Q: The target is the co-chaperone protein HscB homolog from Gammaproteobacteria: MNYFELFALPQGFELDGAALASRYRELQRAVHPDKFAAASDRERMLAVHKTAEINDAFETLKSPLSRAEYLLRLNGIELRGETATVKDPLFLMQQMEWREALAELPGNADPMEGAMALEREFVDLRKTMLAELASHLDGANWPQAADTLRKLKFVDKLEQELSLLEEQWEL

The starting minibinder is: SSEALREYLKRIFPEFDDEVIDRLVRILLRFFKRTGKRDELFDFIEEAMEDFGLGPSEETIEEIVDYVQEEVEEASQ

Modelled complex:
């Protein structure tokens, strides 16, 4: 039983978030510790295991990127480890240019304006790439979807680095 | 001229075409001209390559840094 089946939702990248949240609350009520207060140790252990499964499934389907990664796993594509290769060297150069721009921010005449400009660029790129990801997943273009997802995960990492840098300035 | 750096990078990354190598050379030279710091350039290269699943050895990264530093020092005579 996959995570979409666990929540009785259609398998796909597009997901009804309200339906997911409603099903999650229903499943959590069924396995709540109060229901097992008089249960055996075996029954309580089974309830703990089921709770962990429900929580993992919810967290996986709740976010578009983890949902996409899960869909790829269902279709035999694993993104992590040594399977990552340089498939787009120009994107690698773009990545290095973004890292250089981040490193330059503290020395800019207006670092906060520079940070806002980068953030706007990352937001726009994410929007475009999420649309590409949805299109590739809908068309079952698994290798292309995986490439788009790798790039999206990288943009997320850069946004995190930008946030950390901004926190240092407030010190 | 950056011929030595270009030839070294082509040897390490034979799959990169001339456009990619030219961009890489420009990025590395700009970074070192700005910072002047070997350790910062090392970390910059290492982090970027790890994110893309490339893993040149620390020795290889040190050699890239050596080539970049030598090119920048020759240009700034």
């Amino acid at each position: 039983m996959n995570y979409f089946e666990l929540f009785a939702l259609p398998q796909g990248f597009e997901l009804d978030g309200a339906a997911l949240a409603s099903r999650y609350r229903e499943l959590q009520r069924a396995v709540h510790p109060d229901k097992f207060a008089a249960a055996s140790d075996r029954e309580r252990m089974l309830a703990v295991h089921k709770t962990a499964e429900i929580n993992d499934a919810f967290e996986t389907l709740k976010s578009p990127l983890s949902r996409a990664e899960y869909l790829l796993r269902l279709n035999g594509i694993e993104l992590r480890g040594e399977t990552a290769t340089v498939k787009d060297p120009l994107f690698l150069m773009q990545q290095m240019e973004w890292r250089e721009a981040l490193a330059e921010l503290p020395g800019n005449a207006d670092p906060m304006e520079g940070a806002m400009a980068l953030e706007r660029e990352f937001v726009d790129l994410r929007k475009t790439m999420l649309a590409e990801l949805a299109s590739h997943l809908d068309g079952a273009n698994w290798p292309q979807a995986a490439d788009t997802l790798r790039k999206l995960k990288f943009v997320d990492k850069l946004e995190q680095e930008l946030s950390l840098l901004e926190e240092q300035w407030e010190l | 001229s950056s011929e030595a750096l270009r030839e070294y990078l082509k040897r390490i990354f034979p799959e990169f075409d001339d456009e990619v190598i030219d961009r890489l050379v420009r990025i590395l030279l700009r970074f070192f001209k700005r910072t002047g710091k070997r350790d910062e350039l090392f970390d910059f290269i290492e982090e970027a390559m790890e994110d893309f699943g490339l893993g040149p050895s620390e020795e290889t990264i040190e050699e890239i840094v050596d080539y970049v530093q030598e090119e920048v020092e020759e240009a700034s005579q």

A: All structures here are modelled, so every effect on binding is a prediction rather than a measurement.

Q: Does the candidate with binder edits R26F, R34K and A48T bind less or more avidly than the start?

A: About equally avidly, by prediction, so none is kept. Position 26 makes no lasting target contact either way. In helix 2, K34 pairs with the target's E104 instead of E100, while the binder's R30 switches the opposite way. In helix 3, T48 retains contact with target M96 and adds R99.

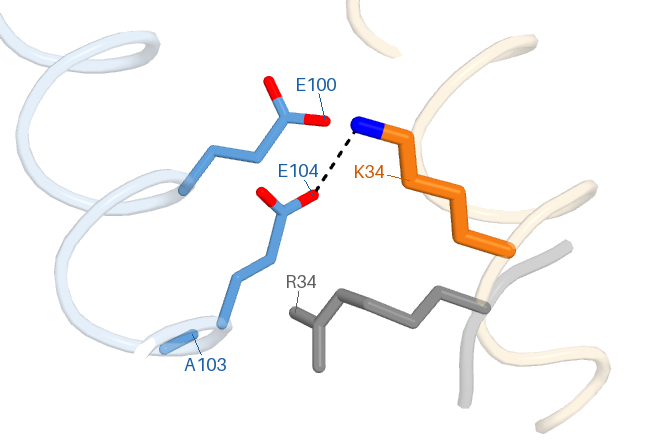
R34K beside target E100, A103 and E104, with the old side chain gray, the new one orange and target residues blue. The close-ups each come from a single predicted structure, whose polar contacts are dashed; the discussion ignores those that don't recur across predictions.

Q: Is binding impaired by R23I, E40K and E47R?

A: Not at all; predicted binding is enhanced, and this becomes the parent sequence. I23 gives up a salt bridge to target E97 but still rests against M93. Position 40 stays clear of the target. In helix 3, E47 paired with target R99 but lay near the like-charged E161; R47 reverses that, pairing with E161 while lying against R99. No single edit can take the credit.

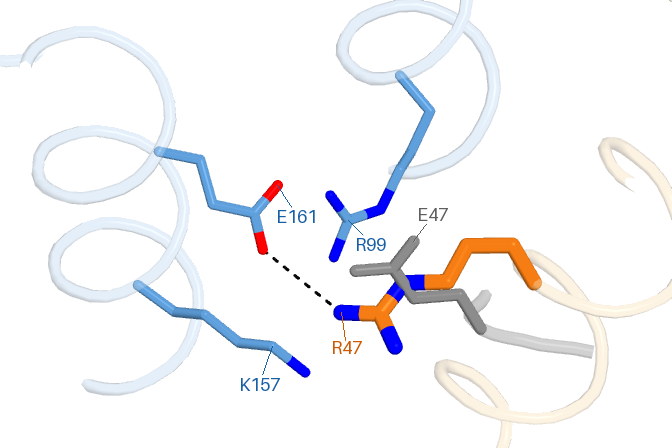
E47R with target R99, K157 and E161.

Q: Does I27V favour or disfavour binding?

A: It strongly disfavours predicted binding. I27, in helix 2, lies against target M96 and E97, whereas the valine candidate has no reliable placement. Losing one methyl group may leave this spot underfilled.

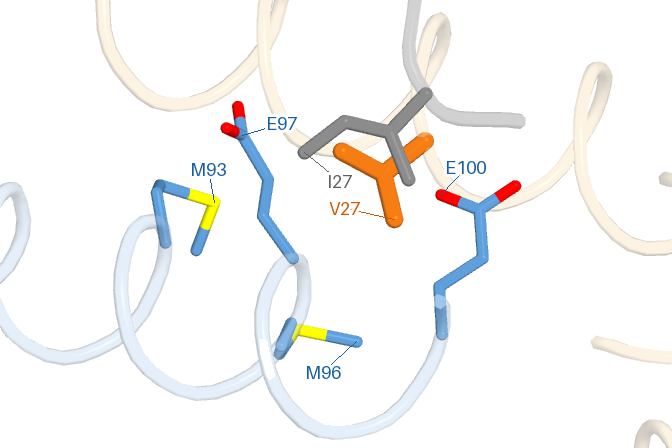
I27V with target M93, M96, E97 and E100.

Q: With L28Y, D51E and F52M, is binding less or more avid?

A: Far less avid in the model, which finds no convincing complex. In the parent sequence, L28 grazes target M96, D51 pairs with target R99 and K157, and F52 covers target L92, M93 and M96. Any of the edits could be responsible.

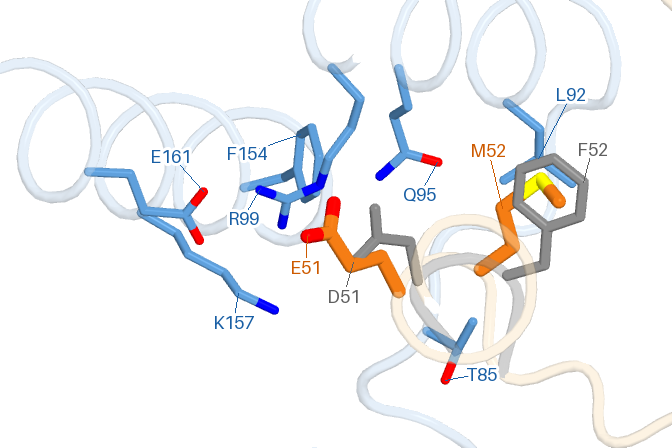
F52M and D51E, overlaid on the parent pose, near target L92, Q95, R99 and K157.

Q: Does R30H impair binding?

A: Yes, severely, by prediction. R30, in helix 2, forms a salt bridge with target E100, which the shorter, mostly neutral histidine only brushes. The binder's F16 also loses target P89 and M93. Reach and positive charge both seem to matter.

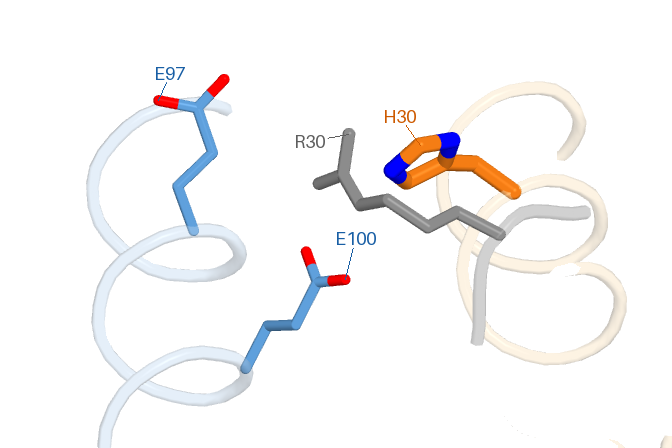
R30H with target E97 and E100.

Q: Comment on whether F52Q favours or disfavours binding.

A: It is predicted to disfavour binding. Glutamine at this helix 3 position keeps target L92 and hydrogen-bonds to Q95, but leaves M93 and M96. The polar bond apparently cannot replace the ring's hydrophobic contact.

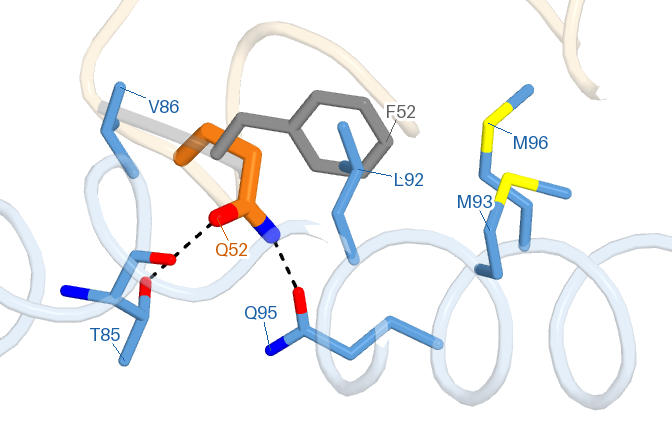
F52Q with target L92, M93, Q95 and M96.

Q: Does the F52D candidate bind less or more avidly than the parent sequence?

A: Much less avidly, the prediction says, with no dependable docking. A short, charged side chain is probably a poor substitute for a ring against the target's greasy L92, M93 and M96.

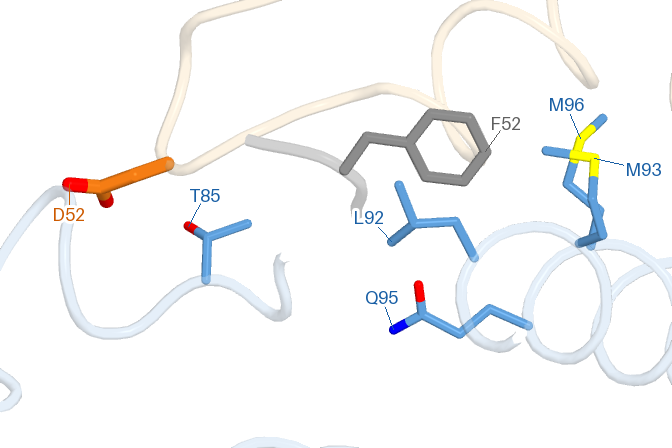
F52D, overlaid on the parent pose, near target L92, M93 and M96.

Q: Is binding impaired by I27N?

A: Yes, predicted binding falls sharply, and the binder's position becomes uncertain. Asparagine puts a polar amide where isoleucine met target M96 and E97. Together with valine, it suggests a need for enough nonpolar bulk.

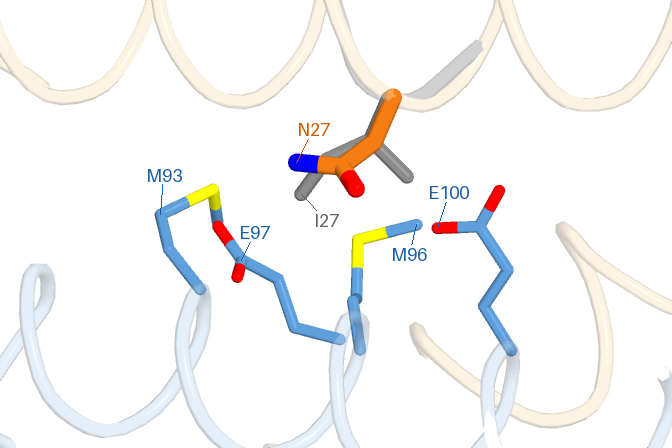
I27N, overlaid on the parent pose, near target M93, M96, E97 and E100.

Q: Does R34K alone favour or disfavour binding?

A: It favours predicted binding and joins the parent sequence. Arginine and lysine both form salt bridges with target E100 and E104 here, so the contacts do not explain the gain.

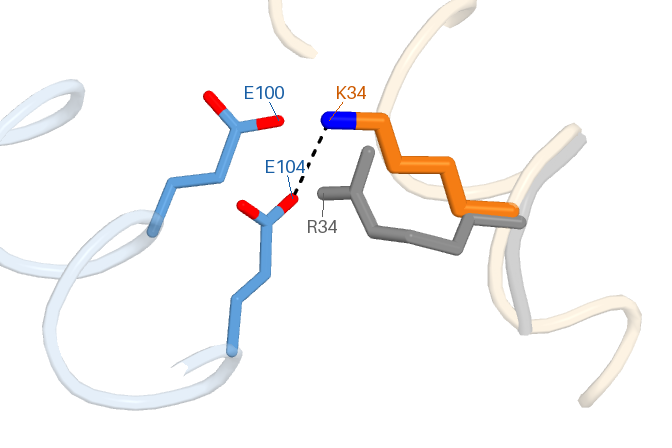
R34K with target E100 and E104.

Q: Is the A48Y candidate a less or more avid binder?

A: Far less avid, by prediction, with no trustworthy binding arrangement. A48 sits against target M96, probably with too little room for a tyrosine ring.

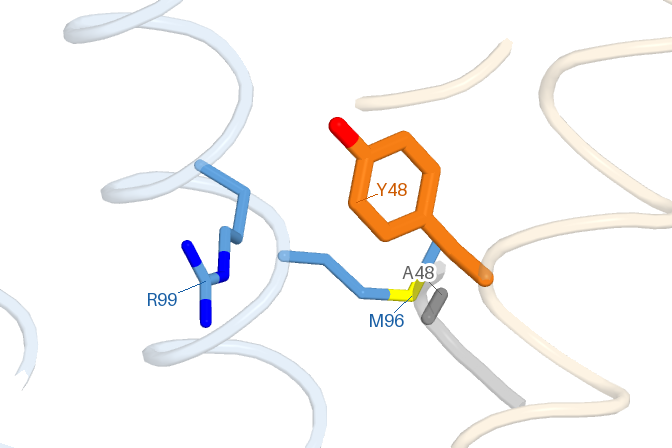
A48Y with target M96 and R99.

Q: Do F31M, F44D and G53L impair binding?

A: Yes, greatly in the model, which yields no credible complex. Previously, F31 skimmed target E100, the loop residue G53 skimmed target T85, and F44 in helix 3 lay across target M96, R99 and E100. Swapping that ring for a charge is a plausible cause, but the edits are not separated.

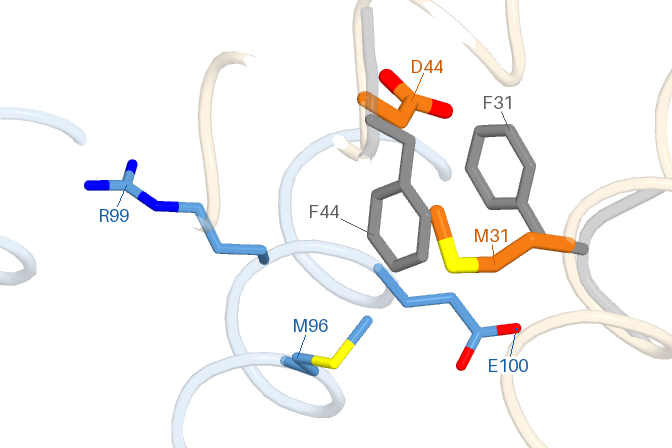
F44D and F31M, overlaid on the parent pose, near target M96, R99 and E100.

Q: Comment on whether A48T alone favours or disfavours binding.

A: It is expected to disfavour binding. Threonine keeps target M96 and adds R99, but the binder's F52 loses M96 and its F16 loses M93. As with tyrosine, extra bulk seems unwelcome. This cost may have masked a benefit from R34K in the first candidate, though the parent sequence differed.

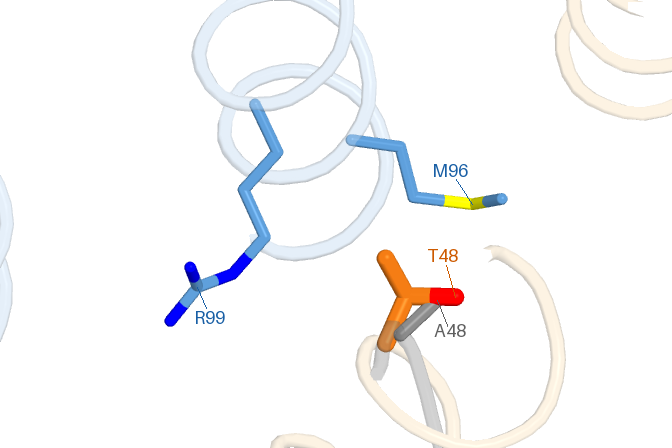
A48T with target M96 and R99.

Q: With R6K, V20E and L24M, is binding less or more avid?

A: Predicted binding is much less avid, and no placement is reliable. R6, in helix 1, had no stable target contact. In helix 2, V20 touched target P89 and M93, and L24 touched M93 and M96. Glutamate may suit that nonpolar surface badly, though its effect is not isolated.

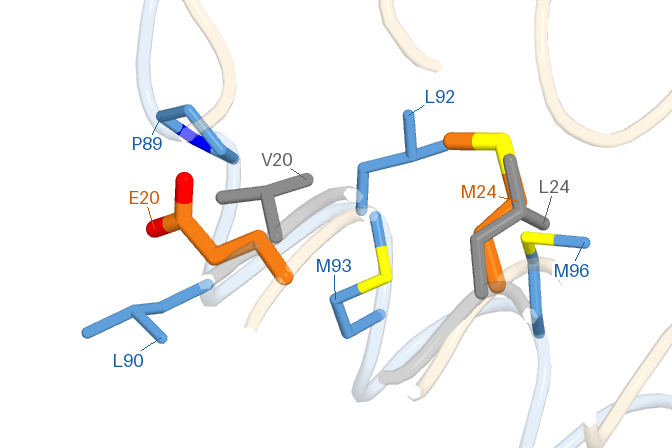
V20E and L24M with target P89, L92, M93 and M96.

Q: Is binding impaired by F16D, I23L and F52L?

A: Yes, heavily, by prediction, leaving the docking unresolved. The loop residue F16 covered target P89, L92 and M93, while I23 and F52 also met M93. Removing both rings plausibly uncovers this hydrophobic patch, but blame cannot be divided.

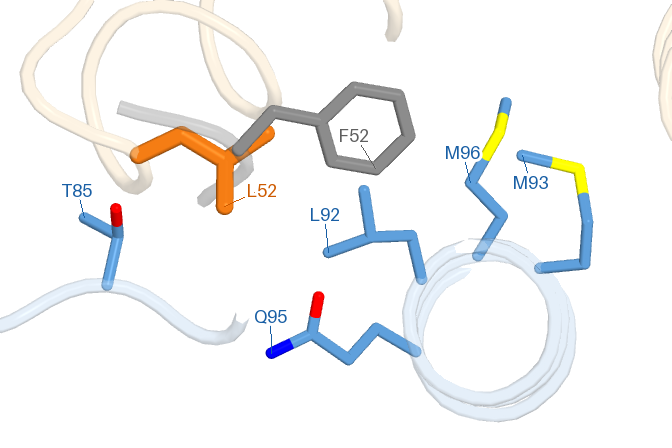
F52L, overlaid on the parent pose, near target L92, M93 and M96.

Q: Does D51Q favour or disfavour binding?

A: It strongly disfavours modelled binding. Glutamine at this helix 3 position keeps target F154, but salt bridges to R99 and K157 give way to a hydrogen bond with R99. The binder's R47 also loses target E161. New binder contacts with target F91 and Q95 apparently cannot make up for the missing charge.

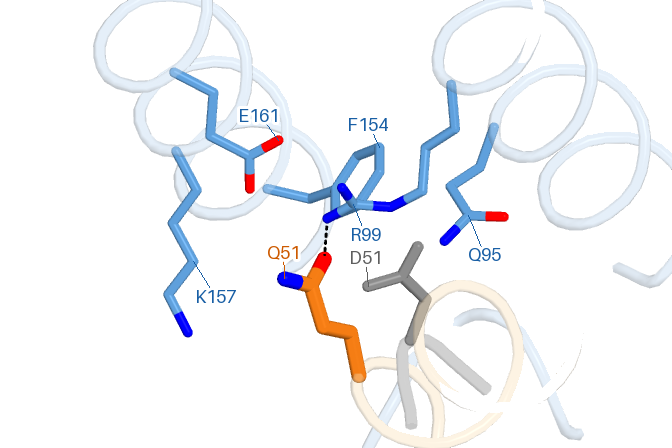
D51Q with target R99, F154, K157 and E161.

Q: Which design is best overall?

A: The one carrying R23I, R34K, E40K and E47R, predicted to bind far better than the start: SSEALREYLKRIFPEFDDEVIDILVRILLRFFKKTGKRDKLFDFIERAMEDFGLGPSEETIEEIVDYVQEEVEEASQ

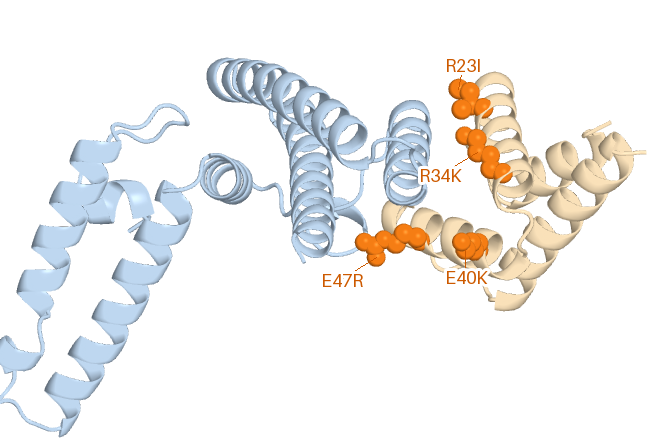
The final complex, with the target pale blue, the binder pale orange and side chains that differ from the start as orange spheres.

Q: What does this target want from a binder?

A: The predictions favour hydrophobic cover for the target's P89, L92, M93 and M96, supplied by binder F16, V20, I23, L24, I27, F44, A48 and F52. Single edits support isoleucine at 27, a small alanine at 48 and phenylalanine at 52; the others change only in groups.

Around that patch, they favour complementary charges: binder R30 and K34 facing target E100 and E104, and binder D51 facing target R99 and K157. Binder R47 pairs with target E161, though its own benefit is unproven. The predictions argue against polar residues at 27 or 52, shrinking 27, enlarging 48, and removing the charge at 30 or 51.